Learning what an acyl carrier protein wants from an antibody

Target, acyl carrier protein from Nostocales (possibly one domain of it): MSNAEQLNIERTVLELLEYFVCEAGQKPQLTDILIDDLKVDGDDFGMDFVLELQRKFQIKIPAKEWNEVFTVQDVVNLVKRFYQ
Starting design, an antibody Fv with a VH and a VL chain: VH: EVQLVESGGGLVQPGGSLRLSCAASEITLSNSYMRWVRQAPGKGLEWVSDIRHKDRTYYADSVKGRFSISRDNSKNTMYLQMSDLRAEDTAVYYCARVPPVFQPGRDVWGQGTTVTVSS VL: DIQMTQSPASLSASVGDRVTISCQASQDSIFILNWYQHKPGRAPKLLIFDADVLATGVPSRFSGSGSGTHFTLTISSLQPEDIATYYCLQHDDRLVTFGGGTKVEIK

Folding the sequences together gives this model.
């Protein structure tokens, strides 16, 4: 995977988190913890964010893979695993 | 225990309007991905509408422009405002919580409320 | 828009039989596929989340599989309480589509 593809994955994940998850003015960081730092709560976060992420990258990530995802970096790593 | 209770069904004439309610207990609706599903007599399940995070709303083509989903966080209640009702809108209407991707749990459905559109 | 075709439309089987129900999508798109059980006079009940994850409290005789455009629900040993209509549901960020349903009866 090229450095350009890696940076595009990181940028896209951060942009989607800012759109679907973050409060106005909040900028997500790769080191943020989804629950603690971004205040991921309620049931609908994953459906909106995950579905658009999968559409943008044309990938399918089985729902069970999300059980081990805690940080924004974990999201990026998961996309990298299924992209290609 | 999380519960959803629908109300507001009844008999209405074609062209009429009706508002369904879905009252929730032990769940905060503002954080939940919620859904209306209907079943017409002798037919299968049909998706009607979703309300999602940040109150984004989505509708089946068959109801778009006639139905409006909303929620009132102060009453912990979701609504389906139905307008320009037609005979094909006759059904049992269920409200439901969509199971989360991260932590899939037990889904929650109401028991349904019946809408009959007839002269 | 994605169309979901279920087969068979109905089936009749004996207690203890293995039952398989299929669901075919018209497009190979990114989505979540769920299976629901619906009994007359009752609310629908989630059985399988995202093709193969068994929902909480669902008996282990239920299982799901598939990817892309073809998905199956299997009941390994049919029980009397499994009399119901079964639906697949596909889900993306805008559209939700049920299959036409499969009615399961005990003969």
């Amino acid at each position: 995977m090229s450095n350009a593809e890696q940076l595009n994955i990181e940028r896209t994940v951060l942009e989607l988190l800012e759109y679907f998850v973050c409060e106005a003015g909040q900028k997500p960081q790769l080191t943020d913890i989804l629950i603690d730092d971004l205040k991921v709560d309620g049931d609908d976060f994953g459906m909106d964010f995950v579905l658009e992420l999968q559409r943008k990258f044309q990938i399918k990530i089985p729902a069970k893979e999300w059980n081990e995802v805690f940080t924004v970096q974990d999201v990026v790593n998961l996309v990298k695993r299924f992209y290609q | 225990e999380v519960q959803l209770v629908e109300s507001g069904g009844g008999l209405v004439q074609p062209g009429g309007s009706l508002r369904l309610s879905c009252a929730a207990s032990e769940i905060t609706l503002s954080n939940s991905y919620m859904r209306w599903v209907r079943q017409a007599p002798g037919k299968g399940l049909e998706w009607v509408s979703d309300i999602r995070h940040k109150d984004r709303t989505y509708y089946a083509d068959s109801v778009k422009g006639r139905f409006s989903i909303s929620r009132d966080n102060s009453k912990n209640t979701m609504y389906l405002q139905m307008s320009d009702l037609r005979a094909e809108d006759t059904a049992v209407y269920y409200c439901a919580r969509v199971p989360p991707v991260f932590q899939p749990g037990r889904d929650v459905w109401g028991q349904g409320t019946t809408v009959t559109v007839s002269s | 828009d994605i169309q979901m075709t279920q087969s068979p439309a109905s089936l009749s089987a004996s207690v203890g039989d293995r039952v398989t129900i299929s669901c075919q999508a018209s497009q190979d798109s990114i989505f979540i596929l769920n299976w629901y059980q619906h009994k007359p006079g009752r609310a629908p009940k989630l059985l399988i989340f995202d093709a193969d994850v068994l929902a909480t409290g669902v008996p282990s005789r239920f299982s799901g599989s598939g990817s892309g455009t073809h998905f199956t629900l299997t009941i390994s040993s049919l029980q009397p309480e499994d009399i119901a209509t079964y639906y697949c549901l596909q889900h993306d960020d805008r559209l939700v589509t049920f299959g036409g349903g499969t009615k399961v009866e005990i003969k």

Residues are numbered sequentially along each chain. Acyl carrier proteins ferry growing acyl chains during fatty acid synthesis. The site combines a greasy patch (Phe45, Met47, Val50, Leu51, Ala63, Trp66) with an acidic stretch (Asp41, Asp43, Asp44, Asp48) and a basic edge (Arg55, Lys60, Lys64). In the starting model, VH Tyr33, Val98, Val101 and Phe102 cover the greasy patch along with VL Ile32 and Phe49. VH Arg52 pairs with target Asp48, VH Arg97 with Asp43, and VL Asp50 with Lys60.

Each variant below is made on the template, the best design so far. Structures and outcomes alike are computed by a prediction model, not measured, and may not reflect real binding.

Q: In CDR-L3, what does VL aspartate 93 to histidine do?

A: Predicted affinity rises sharply, and the change joins the template. VL Asp93 forms a salt bridge with target Arg55 but also sits close to Glu52, which carries the same charge. His93 gives up the salt bridge and rests against Arg55. Relief from the repulsion by Glu52 is a possible reason, though a favorable pairing goes too.

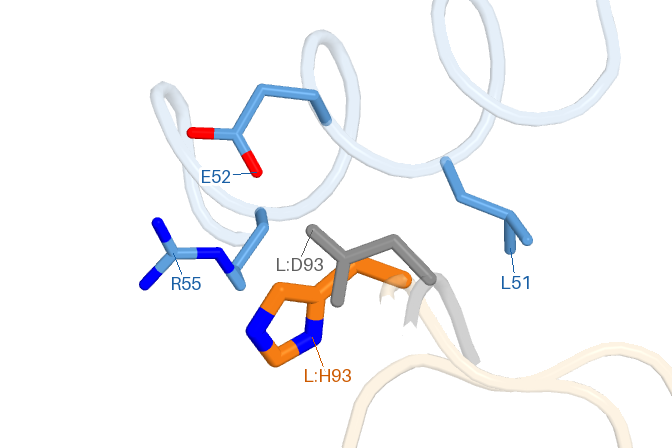
Close-up of VL aspartate 93 to histidine, with the old side chain gray, the new one orange, and target Leu51, Glu52 and Arg55 blue. Each close-up shows one of several predicted models, with close polar atoms joined by dashes; a bond that most other predictions lack is treated as absent in the text.

Q: What follows from four changes together: VH arginine 56 to tyrosine (CDR-H2), VH phenylalanine 102 to tyrosine (CDR-H3), VL phenylalanine 31 to methionine (CDR-L1) and VL aspartate 50 to glutamate (CDR-L2)?

A: The variant is predicted to bind much worse, so the template stays. In the template, VH Arg56 lies on target Phe20, VH Phe102 on Gly42, Phe45 and Trp66, and VL Asp50 hydrogen-bonds to the backbone of Ala63; VL Phe31 only grazes Leu51. The model offers no trustworthy arrangement for the variant. Tyrosine's added hydroxyl may suit the greasy surroundings of position 102 poorly, but the four changes are not separated.

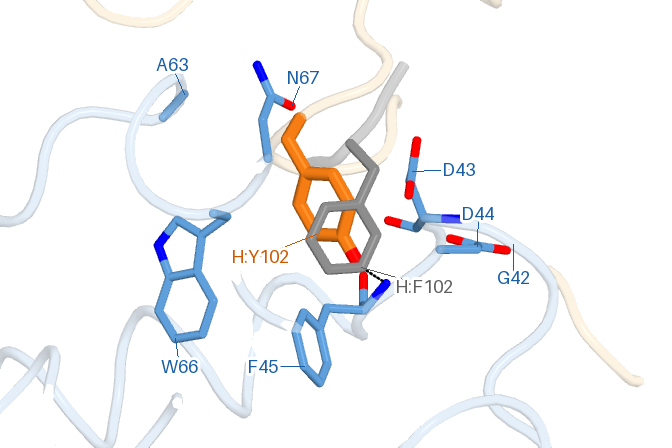
VH phenylalanine 102 to tyrosine, drawn with target Gly42, Phe45 and Trp66 among its neighbors.

Q: How does the template respond to VH phenylalanine 102 to tryptophan and glycine 105 to glutamate (both CDR-H3), with VL valine 53 to isoleucine and alanine 55 to leucine (both CDR-L2)?

A: The modelled interface improves, and all four changes are carried forward. VH Trp102 keeps the contacts of Phe102 with target Gly42, Phe45 and Trp66 and adds Gly46. VL Ile53 now touches Ala63 and Lys64, which Val53 did not reach. Positions VH 105 and VL 55 have no steady contact before or after. The larger side chains at 102 and 53 probably bury more greasy surface, although the group was tested only as a whole.

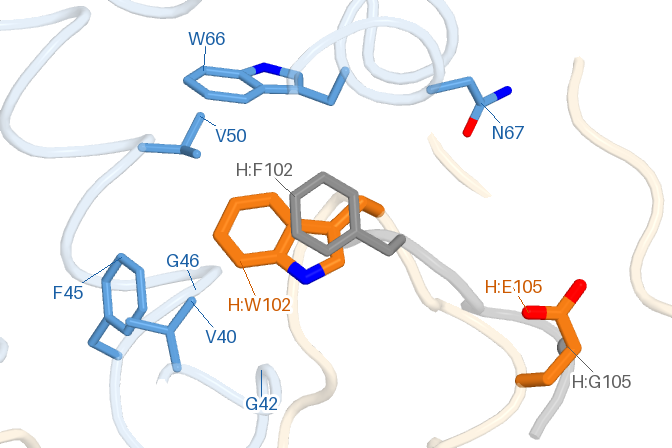
VH phenylalanine 102 to tryptophan and glycine 105 to glutamate, near target Phe45, Gly46 and Trp66.

Q: What if VL histidine 91 to glutamine, in CDR-L3, is the only change?

A: This one is predicted to impair binding, and His91 stays. The histidine touches target Met47 and Leu51; Gln91 keeps only Met47. Losing an aromatic ring beside two greasy residues may matter. Elsewhere the salt bridge between VH Arg52 and target Asp48 forms, yet the prediction is still worse.

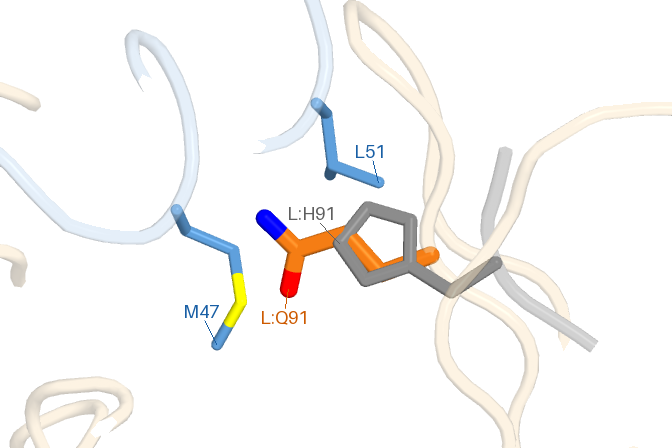
VL histidine 91 to glutamine, with target Met47 and Leu51.

Q: And if VL histidine 91 to glutamine comes with VL arginine 94 to glutamate (CDR-L3) and VH aspartate 55 to glycine (CDR-H2)?

A: Predicted affinity rises, and all three changes enter the template. VL Gln91 now touches target Leu51 but not Met47. VH 55 and VL 94 have no steady contact in either version. Elsewhere VH Ser32 gains a hydrogen bond to Asp44, and VH Arg52 pairs with Asp48. That pairing also formed when Gln91 was tried alone, so the contacts do not explain the gain. The effect of Gln91 appears to depend on its company.

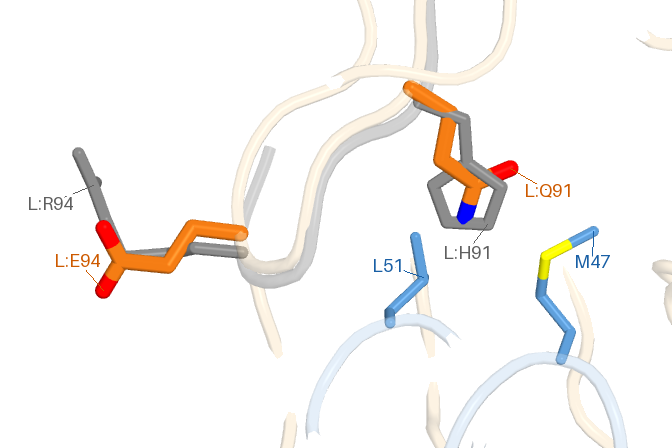
VL histidine 91 to glutamine and arginine 94 to glutamate, with target Met47 and Leu51.

Q: Next come VH asparagine 31 to tyrosine (CDR-H1), VL isoleucine 30 to valine (CDR-L1) and VL histidine 93 to phenylalanine (CDR-L3). What is the result?

A: The modelled interface deteriorates, and none of the three is kept. VL Ile30 lies along target Gln54, Gln58, Ile59 and Lys60, while Val30 just brushes Lys60. VL Phe93 holds Leu51 and Arg55 and adds Glu52. VH 31 makes only slight contact with Asp44 either way. The shorter valine is a plausible culprit, but the test does not isolate it.

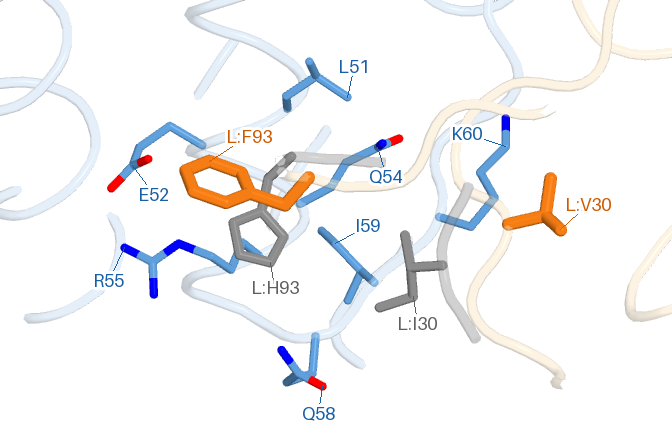
VL isoleucine 30 to valine and histidine 93 to phenylalanine, near target Gln54, Arg55, Ile59 and Lys60.

Q: What do VH serine 32 to glycine (CDR-H1), VH arginine 106 to glycine (CDR-H3), VL aspartate 50 to threonine and VL isoleucine 53 to threonine (both CDR-L2) do together?

A: They are predicted to be very harmful, and the template is unchanged. It has VH Ser32 hydrogen-bonded to target Asp44, VL Asp50 paired with Lys60, and VL Ile53 against Ala63 and Lys64; VH Arg106 lies at the margin of the Asp41 to Asp43 loop. The variant's pose is too uncertain to read. One likely contributor is Thr50, which has no charge to offer Lys60.

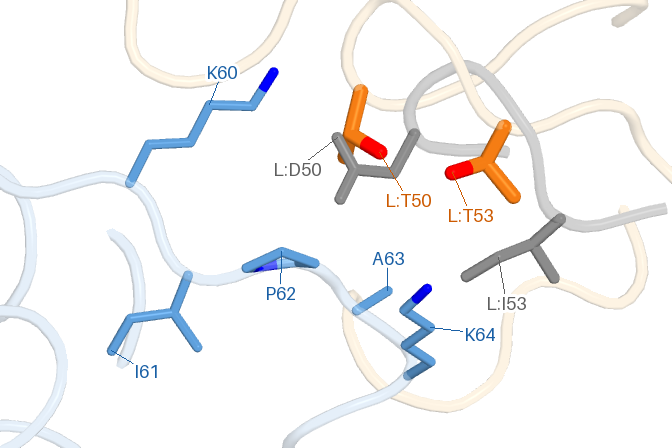
VL aspartate 50 to threonine and isoleucine 53 to threonine, with target Lys60, Ala63 and Lys64.

Q: How do VH serine 32 to tyrosine, VL isoleucine 53 to threonine and VL histidine 93 to aspartate fare as a set?

A: Predicted affinity falls steeply, and the set is dropped. In the template, VH Ser32 bonds to target Asp44, VL Ile53 covers Ala63 and Lys64, and VL His93 touches Leu51 and Arg55. No reliable complex emerges for the variant. Tyrosine is far bulkier than serine and may crowd the spot beside Asp44, but any of the three could be responsible.

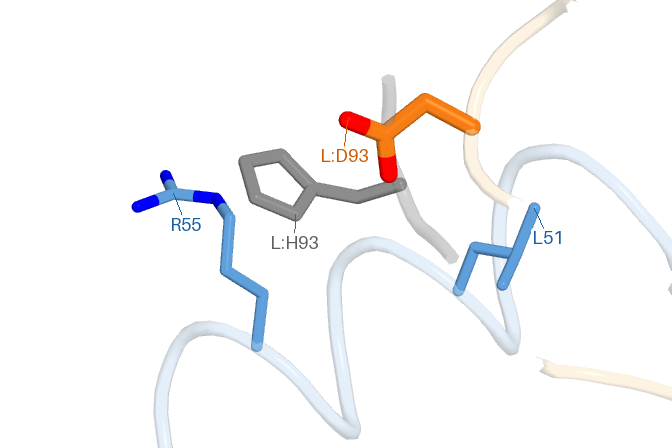
VL histidine 93 to aspartate, with target Leu51 and Arg55.

Q: Does anything change with VH glutamine 103 to aspartate (CDR-H3), VL serine 29 to glycine (CDR-L1) and VL aspartate 92 to serine (CDR-L3)?

A: Very little: the set is predicted to be harmless, and the template stands. VH Gln103 had only a faint contact with target Asp43, VL 92 has an equally faint one with Leu51 before and after, and VL 29 has none. The hydrogen bond from VH Ser32 to Asp44 disappears, while VH Asn31 gains backbone bonds to Asp43 and Asp44. The small effect probably reflects how little the changed residues touch the target.

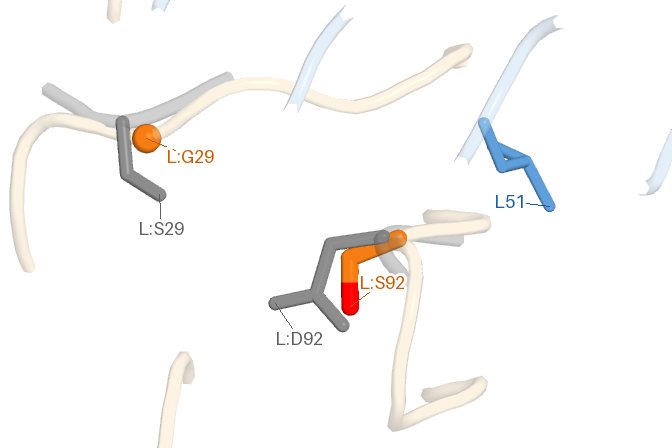
VL aspartate 92 to serine and serine 29 to glycine, with target Leu51.

Q: What is expected of VH serine 32 to glutamate and tyrosine 33 to serine (both CDR-H1) with VL phenylalanine 49 to proline (framework)?

A: Much weaker binding is predicted, so the template holds. There, VH Ser32 bonds to target Asp44, VH Tyr33 covers Met47 and Asp48, and VL Phe49 covers Met47 and Ala63. The variant yields no dependable pose. Glutamate 32 would bring a negative charge toward Asp44, a likely source of repulsion, but the blame cannot be divided.

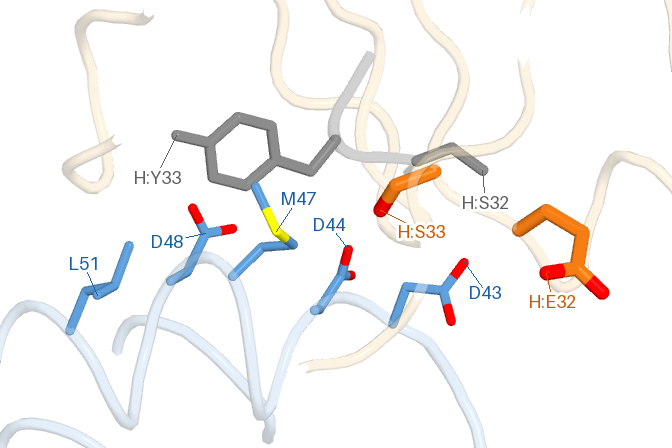
VH serine 32 to glutamate and tyrosine 33 to serine, near target Asp44, Met47 and Asp48.

Q: What does VH aspartate 107 to glutamate, in CDR-H3, do by itself?

A: Predicted affinity hardly moves, and Asp107 remains. Neither residue has a steady contact with the target. The swap also keeps the negative charge, which fits the neutral result.

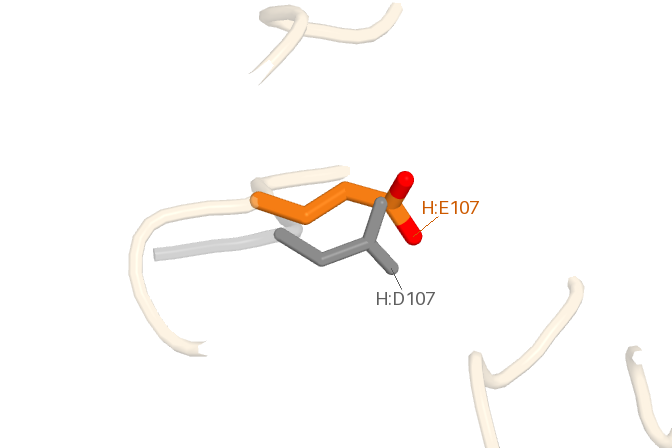
VH aspartate 107 to glutamate, with no target residue close enough to be drawn.

Q: What happens with VH threonine 28 to serine and tyrosine 33 to aspartate (both CDR-H1), plus VL aspartate 52 to proline and isoleucine 53 to valine (both CDR-L2)?

A: The modelled interface deteriorates badly, and the template is kept. The whole pose shifts. VH Tyr33 loses target Met47 and Asp48; Asp33 bonds through its backbone to Asp43 but sits near that residue's like charge. VL Pro52 loses the salt bridge with Lys64, Val53 loses Ala63 and Lys64, and VH 28 has no contact throughout. Repulsion at position 33 probably contributes, alongside the other losses.

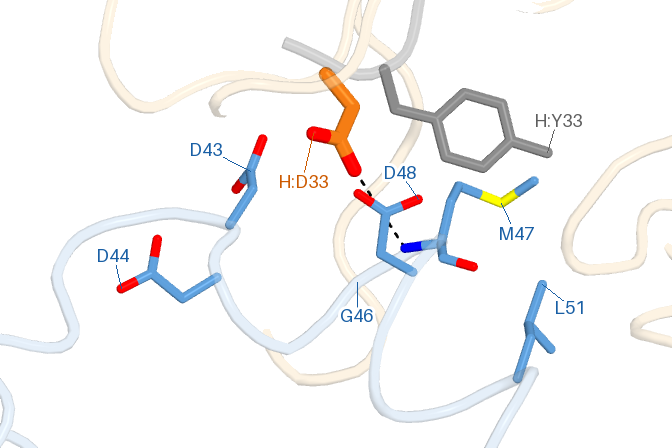
VH tyrosine 33 to aspartate, near target Asp43, Asp44, Met47 and Asp48.

Q: How does the design take VH serine 32 to isoleucine (CDR-H1), VH arginine 52 to glutamate (CDR-H2), and VL isoleucines 30 and 32 to leucine (CDR-L1)?

A: It is predicted to bind worse, and no change is adopted. VH Ile32 loses the hydrogen bond to target Asp44. VH Arg52 had a salt bridge with Asp48, whereas Glu52 faces it with a like charge. VL Leu30 keeps most of its contacts and adds a backbone bond to Gln54; VL Leu32 moves from Met47 to Leu51. The charge reversal at VH 52 is the likeliest problem, though not an isolated one.

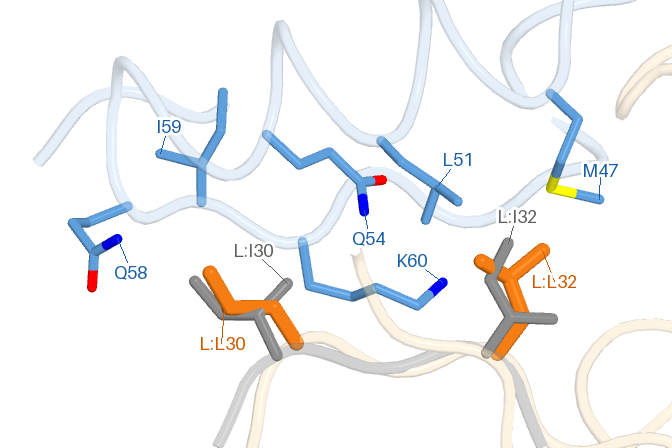
VL isoleucine 30 to leucine and isoleucine 32 to leucine, near target Met47, Leu51, Gln54 and Ile59.

Q: What comes of VH glutamine 103 to aspartate with VL aspartate 92 to serine and leucine 95 to valine (both CDR-L3)?

A: Predicted binding stays about level, and the template is not replaced. VH 103 loses its faint contact with target Asp43, VL 92 still grazes Leu51, and VL 95 touches nothing steadily. VL His93 gains a hydrogen bond to Glu52, while VH Ser32 loses its bond to Asp44. Changes this far out on the margin probably have little to disturb.

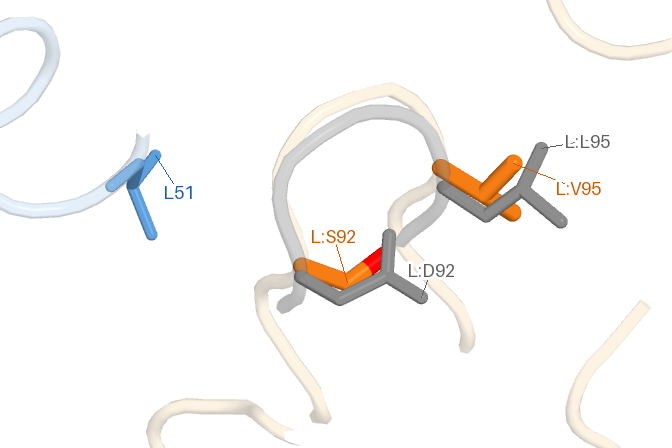
VL aspartate 92 to serine and leucine 95 to valine, with target Leu51.

Q: What does VH tyrosine 33 to serine do when nothing else changes?

A: Alone, it is predicted to impair binding severely, so Tyr33 stays. The tyrosine covers target Met47 and Asp48; Ser33 loses both and hydrogen-bonds to Asp44 instead. VH Arg56 gains contact with Tyr19, without rescuing the prediction. Serine is probably too small to replace the aromatic surface.

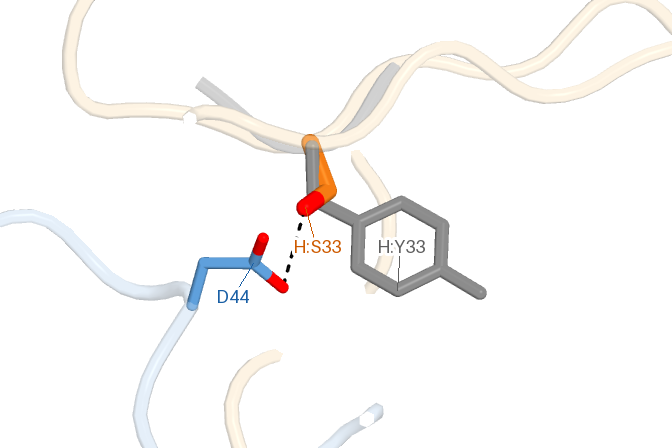
VH tyrosine 33 to serine, with the old binder laid onto the new pose and target Asp44 shown.

Q: What is the effect of VH threonine 28 to serine, serine 32 to asparagine and proline 99 to aspartate, joined by VL aspartate 52 to phenylalanine?

A: Predicted affinity drops a long way, and the template remains. In it, VH Ser32 bonds to target Asp44, VL Asp52 pairs with Lys64, VH Pro99 barely reaches Met47, and VH 28 makes no steady contact. The variant cannot be placed with confidence. Phenylalanine 52 cannot pair with Lys64, which may be part of the cost.

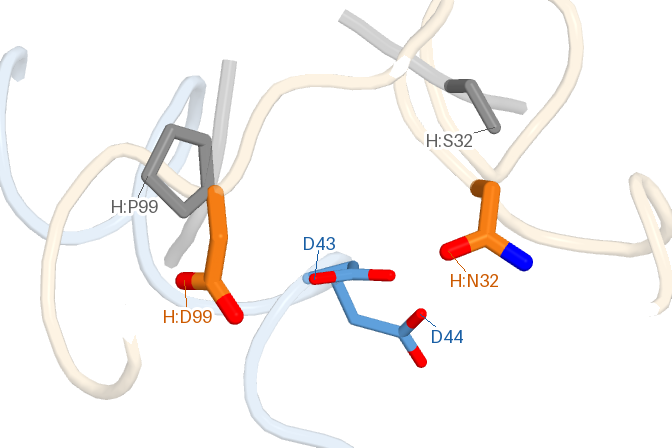
VH serine 32 to asparagine and proline 99 to aspartate, with target Asp43 and Asp44.

Q: What do VH tyrosine 33 to tryptophan, VL isoleucine 32 to glycine, VL phenylalanine 49 to leucine and VL aspartate 50 to lysine do in combination?

A: The combination is predicted to be strongly harmful and is set aside. The template's VH Tyr33, VL Ile32 and VL Phe49 all meet target Met47, and VL Asp50 pairs with Lys60. The variant's pose is unreliable. Lysine 50 would put like charges together near Lys60, a probable factor among several.

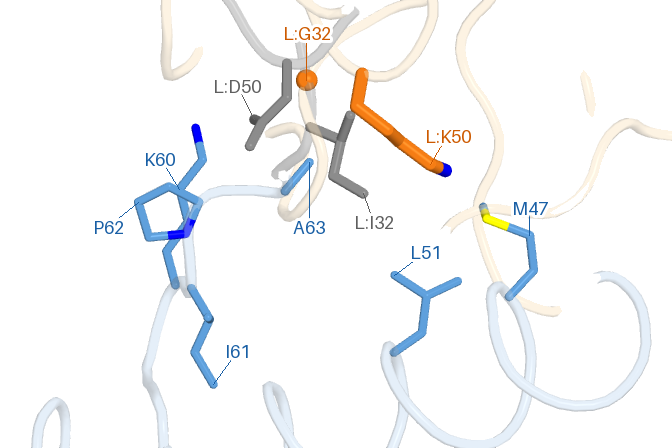
VL aspartate 50 to lysine and isoleucine 32 to glycine, near target Met47, Lys60 and Ala63.

Q: With nothing else altered, what does VL histidine 93 to aspartate do?

A: Predicted affinity is essentially unchanged, and His93 is retained. Asp93 regains the salt bridge with target Arg55 and again sits near the like charge of Glu52. Attraction and repulsion may roughly cancel here. The large gain first seen with histidine therefore seems to depend on the rest of the design.

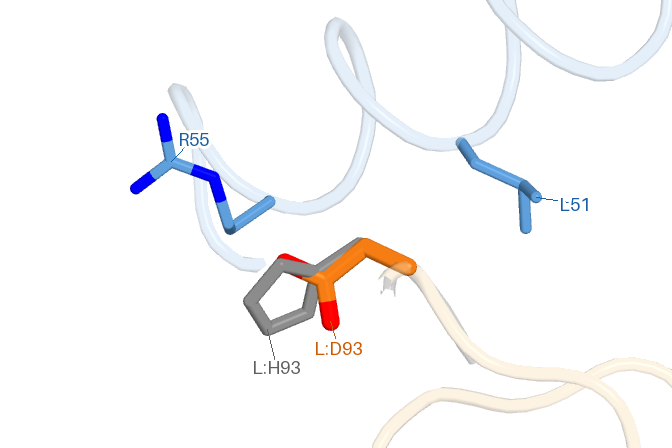
VL histidine 93 to aspartate, with target Leu51 and Arg55.

The overall best is the template formed when VH Gly55, VL Gln91 and VL Glu94 were added. It is predicted to bind far better than the starting design.

Final design: VH: EVQLVESGGGLVQPGGSLRLSCAASEITLSNSYMRWVRQAPGKGLEWVSDIRHKGRTYYADSVKGRFSISRDNSKNTMYLQMSDLRAEDTAVYYCARVPPVWQPERDVWGQGTTVTVSS VL: DIQMTQSPASLSASVGDRVTISCQASQDSIFILNWYQHKPGRAPKLLIFDADILLTGVPSRFSGSGSGTHFTLTISSLQPEDIATYYCLQQDHELVTFGGGTKVEIK

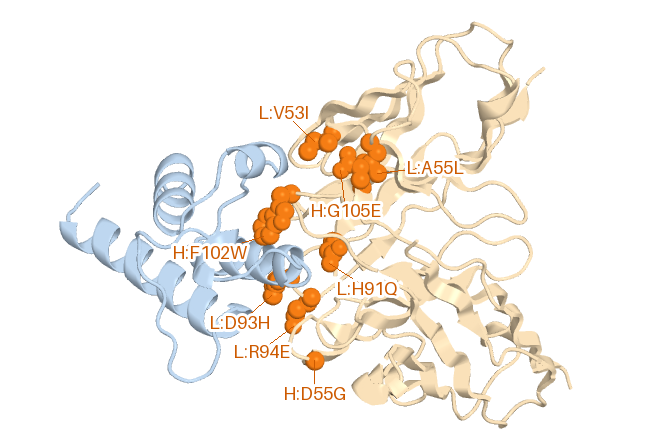
The whole final complex, target pale blue and binder pale orange, with side chains that differ from the start as orange spheres.

What does this target want? The predictions favor an aromatic center ringed by matched charges. VH Tyr33, over target Met47 and Asp48, has the clearest support, because serine alone is costly there; aspartate and tryptophan also failed, but in company. At VH 102, a large aromatic side chain suits Phe45 and Trp66: tryptophan came with a gain and tyrosine with a loss, both in groups.

On the light chain, the predictions favor acids at VL 50 and 52, facing Lys60 and Lys64, and bulky aliphatic side chains at VL 30 and 53. VH Arg52 suits Asp48. Evidence for all of these comes from grouped changes, so it is suggestive only. VH Ser32 also appears best left small and polar, yet its bond to Asp44 vanishes in several neutral variants and cannot be essential.

VL 93 tolerates histidine or aspartate in the final design, and glutamine at VL 91 depends on its surroundings. Avoid small or acidic residues at VH 33, acids facing Asp44 or Asp48, and a positive charge at VL 50. Margin positions such as VH 103 and 107 and VL 92 matter little in these predictions.